Side-chain substitutions in a nanobody against a NIPSNAP domain-containing protein

The target was a NIPSNAP domain-containing protein from Arachnida.

Target sequence: MFTYLCAGYIGVLFRRQGHIGLRAALISDRKFTIPPLNTPSRDSSIDRLHLSKEPQKIYEIRTYSVRPKYFKEYVRHTEDHFHLRIRHSKLFGFWTTELGALNQVIHIWEYDSHDHRAKVRQALANDKEWQENYITKVSPMYINQTNATMTLLPWSIITLPSKSGLYELQIFNMNSHTDIWDGRLKAAMELSSLKLKSSNSLLVACFTSIFGPHNTVYALWQHDSFDKFAFGKLQLLNEPDRSTLHAFYHEVLTGYSKGLNPHKASPLQ

Starting nanobody sequence: QLQLVESGGGLVQAGGSMRLSCAASRNIKFSYMGWHRQAPGKQRELVAKIQLRYAFYADSVKGRFTISRDNTKNTVYLQMNSLKVEDTAVYYCAADGFGEGGPYWGQGTQVTVSS

The predicted pose of the binder on its target:
Amino acid sequence: MFTYLCAGYIGVLFRRQGHIGLRAALISDRKFTIPPLNTPSRDSSIDRLHLSKEPQKIYEIRTYSVRPKYFKEYVRHTEDHFHLRIRHSKLFGFWTTELGALNQVIHIWEYDSHDHRAKVRQALANDKEWQENYITKVSPMYINQTNATMTLLPWSIITLPSKSGLYELQIFNMNSHTDIWDGRLKAAMELSSLKLKSSNSLLVACFTSIFGPHNTVYALWQHDSFDKFAFGKLQLLNEPDRSTLHAFYHEVLTGYSKGLNPHKASPLQ
Amino acid sequence: QLQLVESGGGLVQAGGSMRLSCAASRNIKFSYMGWHRQAPGKQRELVAKIQLRYAFYADSVKGRFTISRDNTKNTVYLQMNSLKVEDTAVYYCAADGFGEGGPYWGQGTQVTVSS
């Protein structure tokens, strides 16, 4: 039996004939049932860092697609009223999309837990000022909205920029059948941070999904400009030692980048 | 390690004014900064917080207190007007970042409002 694990472990495999019916499509000597994940998990050694039993903060990424004809109006209503939302919980960042997607708004929120988020959402539903001055006005402007919850990867920290800039959200769907993608991602992000330092690119944070698409990484970068990012990316692709990046990309099933402009309400400018 | 140092507390008559300052040892531009207070025998409560240009206040102080900051000096202020005896407490500066340990607290400064 296999189970999927967010930290890069899985429900991988098997079979024989049996009620699972796998074949196993497979062959002799099948210990191929996915090895039981009897790890108290590798995460339990991370959890024993003496603060590991504290609940980790969670982050919610929200993506709104806005009807193009309302986009400017939506942005302005948000400038005028988003203080009504920020009073309820911590805004991590708020962006409009410029490249890779159009007419979208992305915000990230920090919560103590999913239970804390639930309390915040209940308070918002009962906040008449928020509902009447903002939600009622902007809801007709949406095409759709999606969310995911996520945590920092164990090796990731949040590095706040010292100056204003432009942002990139990288979204990677990782190979769900291995537990090695986290280590390969870490190495690739560290190499990229080192090599892109000359272009003034900063890895702000690297998250993995809890609810939303499985085995998905959200890496947030700040760049001085999209041209400097594009130049730095070309230089990184020409890096003489490609083994680290090759190992990482081998674990990526799909990848996507959005170029982002910070909204006036964003703490990350 | 972030250090926060409060100043400006003391004795003041009811109806008076006072300004507290909190100097931070590093850049606080993107942090949620705030003031909390603890009266004798009571739990510490939020008084005001500021993030970027948004300020938020407890109902008990709204309209009388103003939080502000000067990012060039890494300093947060609490202007307290129309002080009441009920405002007597130790006032603590706090910094609350993202994903870090924290919140970080100053040592506190006593504010005493006499009638």

All structures and binding outcomes described here were predicted by computation, and none was measured in an assay.

The first mutant carried F30Y in the binder's CDR1, with residues numbered sequentially along each chain. F30 had rested against target L160 and P267. With F30Y, the nanobody was predicted to rank above the starting design as a binder. Y30 kept both contacts, reached target P161 and L268, and hydrogen-bonded to the P161 backbone. The hydroxyl probably added a polar anchor without sacrificing the ring's packing. This mutant became the baseline, the best design so far and the parent of each new mutant until displaced.

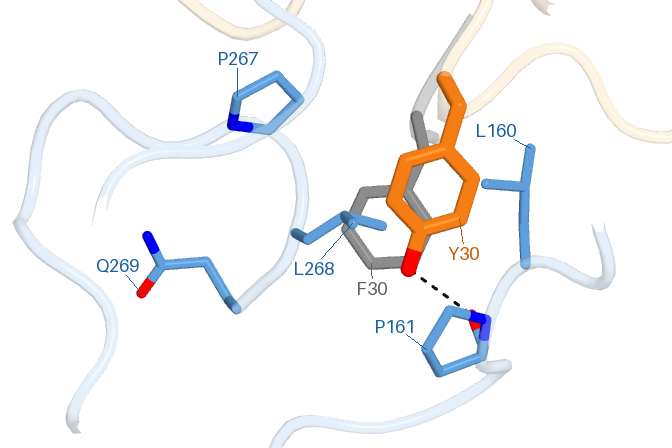
F30Y near target L160, P161, P267 and L268, with the old side chain gray, the new one orange and target residues blue. Each close-up shows one of several predicted models, with close polar atoms joined by dashes; the text goes by what most predictions agree on, which may be fewer bonds.

The next mutant combined Y32L in CDR1 with F98L in CDR3. Y32 had touched target K90 and hydrogen-bonded to the L91 backbone, while F98 had lain against target K90, L91, F92 and E110. The computed verdict on the pair was strongly destabilizing for binding. No reliable bound arrangement emerged, and this mutant alone could not show which lost ring mattered more.

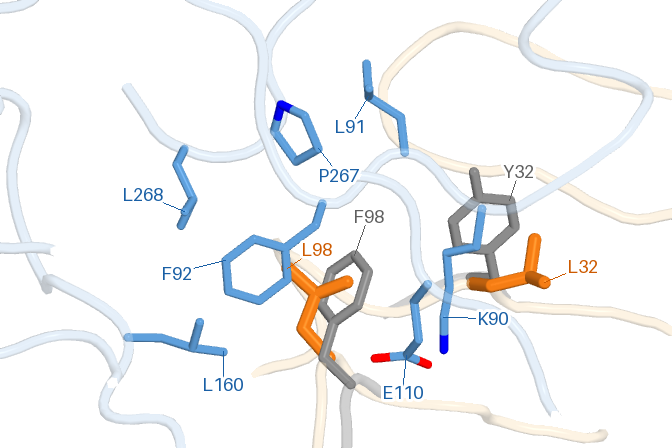
Y32L and F98L with target K90, L91, F92 and E110.

F98I changed only the ring that met target K90, L91, F92 and E110. Against the baseline, it lost on predicted binding. I98 retained F92 and touched target P267, but gave up the other partners. A shorter, branched side chain apparently could not cover the same surface as a flat ring.

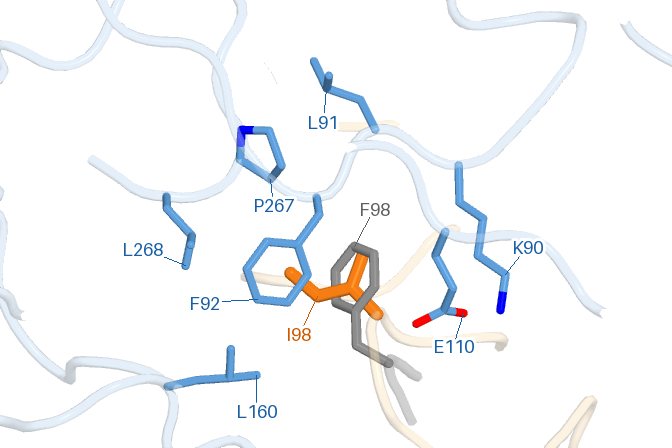
F98I with target K90, L91, F92, E110 and P267.

F98R placed a positive charge at the same site, beside target K90 and E110. Relative to the baseline, it made the modelled interaction far weaker. The binder could not be placed with confidence. Although arginine might have paired with E110, the cost of burying a charge near K90 and the nonpolar L91 and F92 probably prevailed.

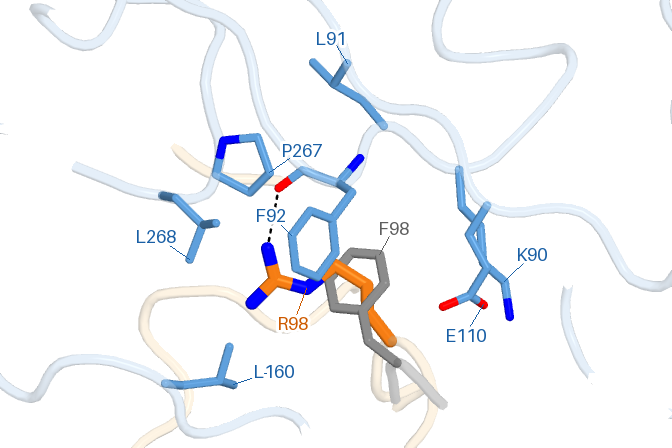
F98R with target K90, L91, F92 and E110.

F98L was then made alone, again removing the ring from target K90, L91, F92 and E110. When leucine was put at this position, predicted affinity fell. L98 touched target F92, L160 and P267 but, like isoleucine, left K90, L91 and E110, so hydrophobicity alone seemed insufficient. The loss was smaller than in the double mutant, suggesting that Y32L had added to the damage there.

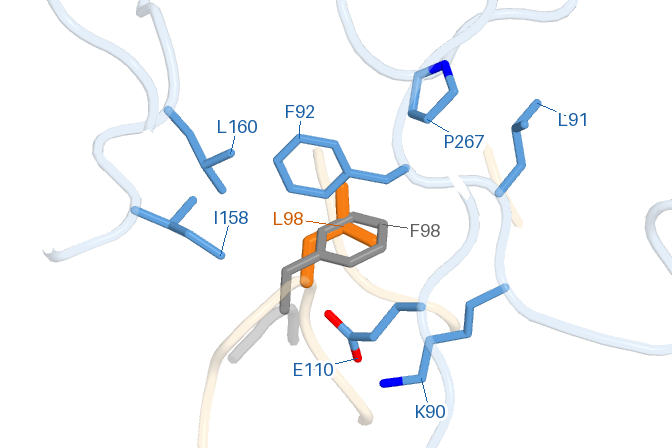
F98L with target K90, F92, L160 and P267.

F98S exchanged the same ring, which had spanned target K90 to F92 and E110, for a small polar group. With serine, the binder was expected to rank far below the baseline. It had no dependable docked position, presumably because serine offered neither the bulk nor the nonpolar surface that leucine and isoleucine had partly preserved.

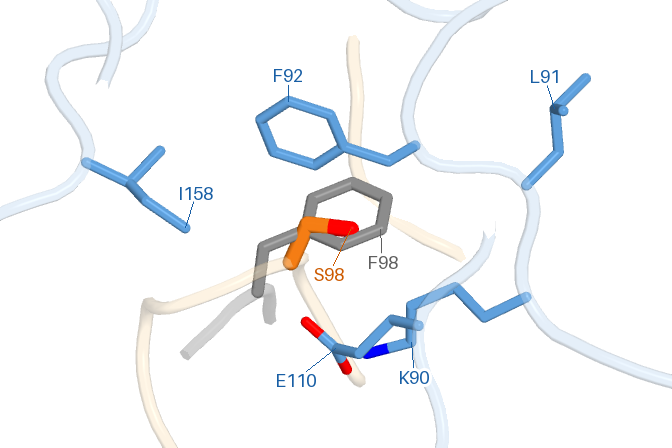
F98S with target K90, L91, F92, E110 and I158.

E100D shortened a CDR3 residue whose backbone had hydrogen-bonded to target K57. The substitution was computed to be roughly neutral for binding. The binder shifted, D100 made no consistent contact, and binder F98 gained contact with target I158. The gain may have offset the loss, and the baseline still carried only F30Y.

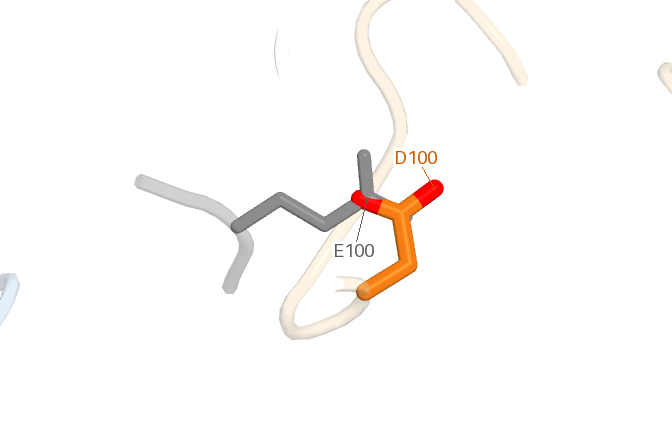
E100D, with the old binder superimposed on the new pose and no target residue near enough to draw.

Another mutant paired Y32M in CDR1 with G101K in CDR3. Y32 had contacted target K90 and the L91 backbone, and the backbone of G101 had hydrogen-bonded to target E54. Against the baseline, the pair won on predicted binding. M32 still lay against K90 and K101 packed against E54, though both hydrogen bonds were gone. Elsewhere, binder Q51 gained a hydrogen bond to the target L91 backbone, the binder D96 backbone gained one to target K90, and binder F98 reached target L160. Flexible methionine may have let the loops settle, and lysine may have complemented acidic E54, but neither substitution was tested alone. Both entered the baseline.

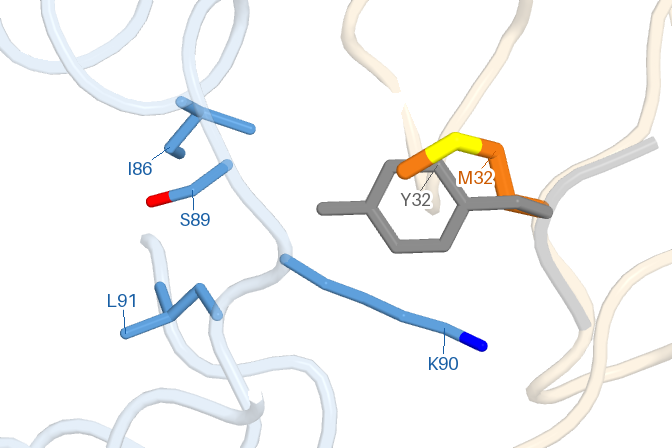
Y32M with target I86, S89, K90 and L91.

K49A truncated a CDR2 lysine that had hydrogen-bonded to the backbone of target R87. Relative to the new baseline, the predicted interaction became much weaker. No trustworthy model of the complex resulted. Alanine could not have supplied that bond, which suggested that the lysine was an important anchor.

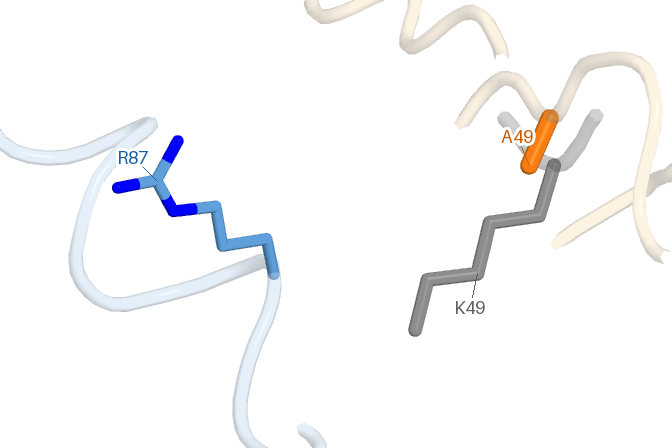
K49A with target R87.

G99K added a side chain in CDR3 where the glycine backbone had hydrogen-bonded to target E110. When lysine was introduced, expected affinity fell sharply. The binding geometry became uncertain despite the opposite charge nearby. The loop may have needed glycine's small size or unusual backbone angles to approach E110.

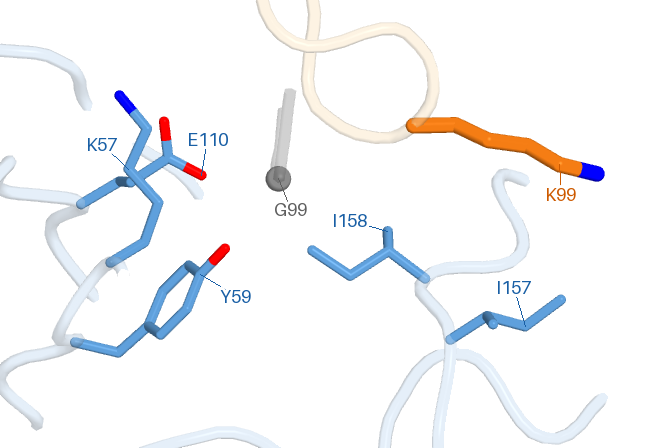
G99K superimposed on the earlier design's pose, with target K57, Y59, E110 and I158.

F98R was repeated on the current baseline, where F98 touched target K90, L91, F92, E110, I158, L160 and P267. With arginine, the binder ranked far below the baseline in predicted binding. Again it found no convincing placement, consistent with a largely nonpolar site that tolerated the charge poorly in either background.

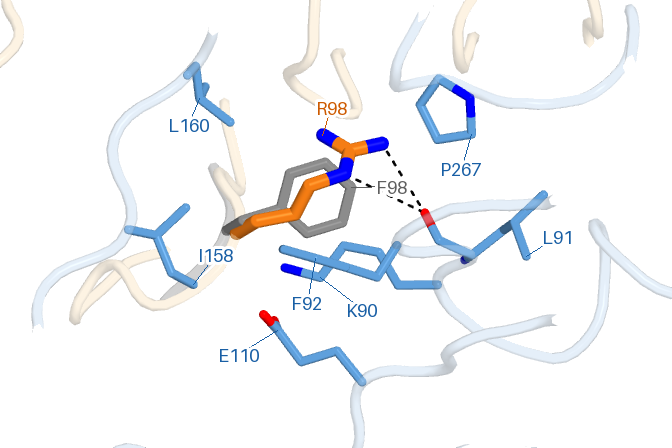
F98R with target K90, L91, F92, E110, I158, L160 and P267.

G99R put a different basic residue in place of the glycine bonded to target E110. The modelled effect was severely destabilizing for binding. As with lysine, no bound structure could be assigned reliably. Crowding or loop strain was plausible, although two long, positive side chains could not separate size from charge.

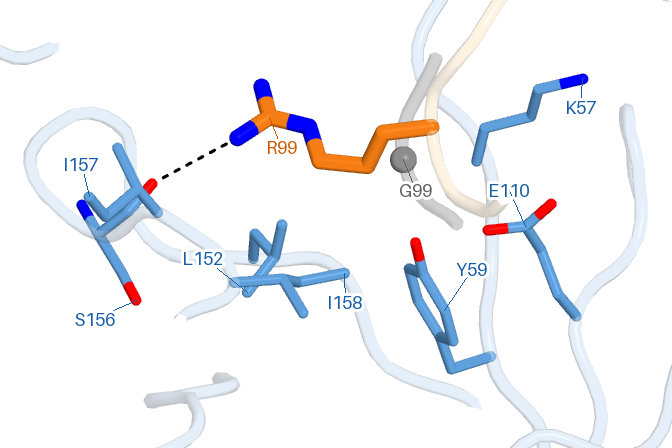
G99R with target K57, Y59, E110 and I158.

Q51E converted a CDR2 amide, hydrogen-bonded to the backbone of target L91, into a carboxylate. Against the baseline, it was predicted to lose on binding. E51 only grazed target I86, S89, K90 and L91. Charged glutamate lacks glutamine's hydrogen-bond donor, which probably explained the lost bond.

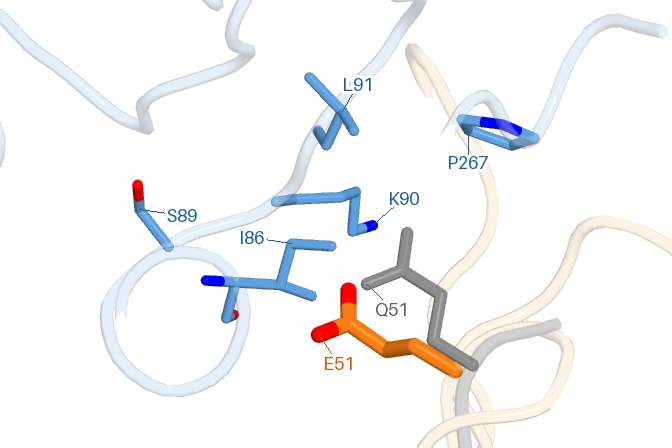
Q51E with target I86, S89, K90 and L91.

E100D was also revisited, now that E100 only brushed target K57. Relative to the baseline, it made the computed interaction neither appreciably stronger nor weaker. The D100 backbone hydrogen-bonded to K57, a contact that brought no evident advantage. Side-chain length seemed to matter little here, and E100 was retained.

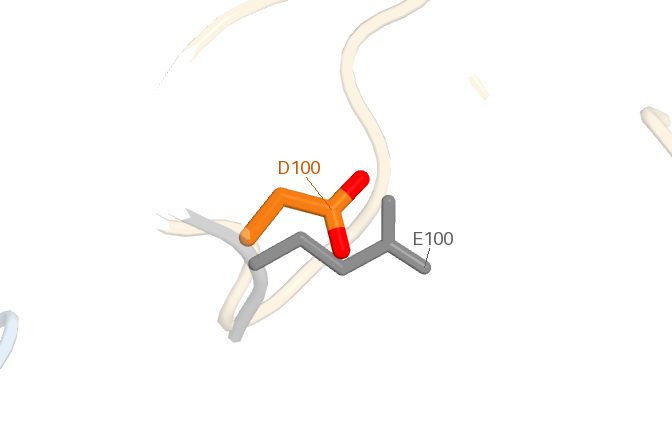
E100D, with no target residue near enough to draw.

R53K replaced a CDR2 arginine that had hydrogen-bonded to the backbone of target K264. When lysine took its place, predicted affinity held about level. K53 made only marginal contact with K264, so the lost bond had probably contributed little. The baseline kept R53.

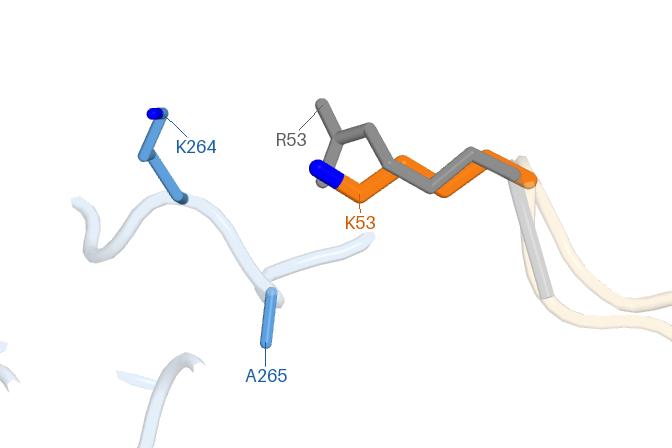
R53K with target K264 and A265.

Y30V removed the CDR1 tyrosine that lay against target L160, P161, P267 and L268 and bonded to the P161 backbone. With valine, the nanobody was predicted to rank far below the baseline. V30 kept only L160 and P267. Binder F98 also lost target L160, although binder D96 gained packing against target K90. Valine was probably too short to span this patch, and it had no hydroxyl for the hydrogen bond.

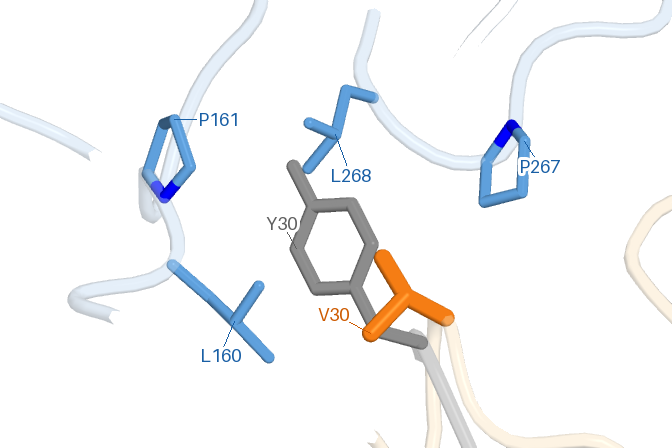
Y30V with target L160, P161, P267 and L268.

L52N altered a CDR2 leucine in glancing contact with target A265, S266 and P267. The computed verdict was stabilizing for binding. N52 hydrogen-bonded to the S266 backbone and packed against P267. An amide of similar size apparently suited this accessible stretch of backbone better than a hydrocarbon did, and the substitution was kept.

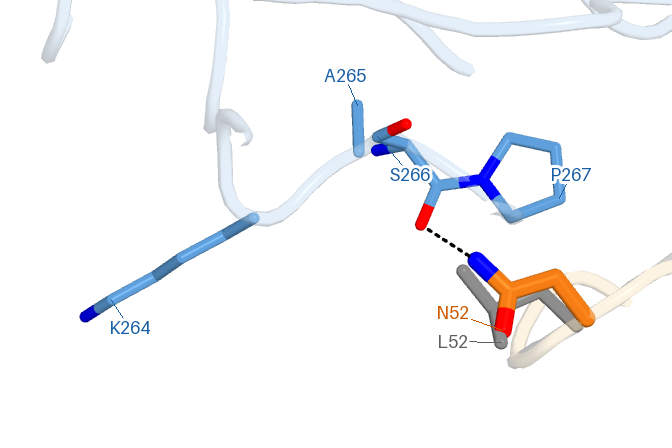
L52N with target K264, A265, S266 and P267.

The best design overall carried F30Y, Y32M, L52N and G101K. It ranked far above the starting nanobody in predicted binding, and its interface was modelled with confidence.

Final nanobody sequence: QLQLVESGGGLVQAGGSMRLSCAASRNIKYSMMGWHRQAPGKQRELVAKIQNRYAFYADSVKGRFTISRDNTKNTVYLQMNSLKVEDTAVYYCAADGFGEKGPYWGQGTQVTVSS

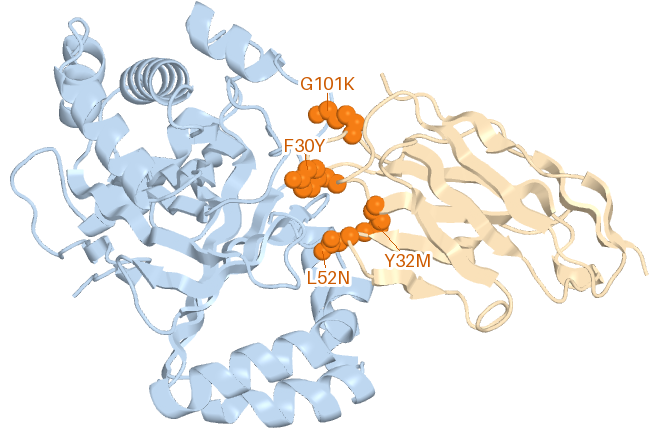
The final complex, with the target pale blue, the binder pale orange and side chains that differ from the start as orange spheres.

Taken together, the predictions favored aromatic rings on the target's nonpolar surfaces and hydrogen-bond donors facing its backbone. Binder position 98 did best with phenylalanine against target K90, L91, F92, E110 and L160, and position 30 with tyrosine against target L160, P161, P267 and L268. Binder K49 and N52 supplied bonds to the backbone at target R87 and S266, while G99 kept the CDR3 backbone close to target Y59 and E110. Binder M32 and K101 were favored as a pair. Binder Y54 and F56 covered target H83 and I86, and binder D96 and G97 engaged target K90, the former through a salt bridge, but these positions were never varied.

Conservative exchanges at binder positions 53 and 100 made little predicted difference. The predictions argued against aliphatic, small polar or basic residues at 98, valine at 30, alanine at 49, glutamate at 51, long basic side chains at 99 and, less certainly, leucine at 32.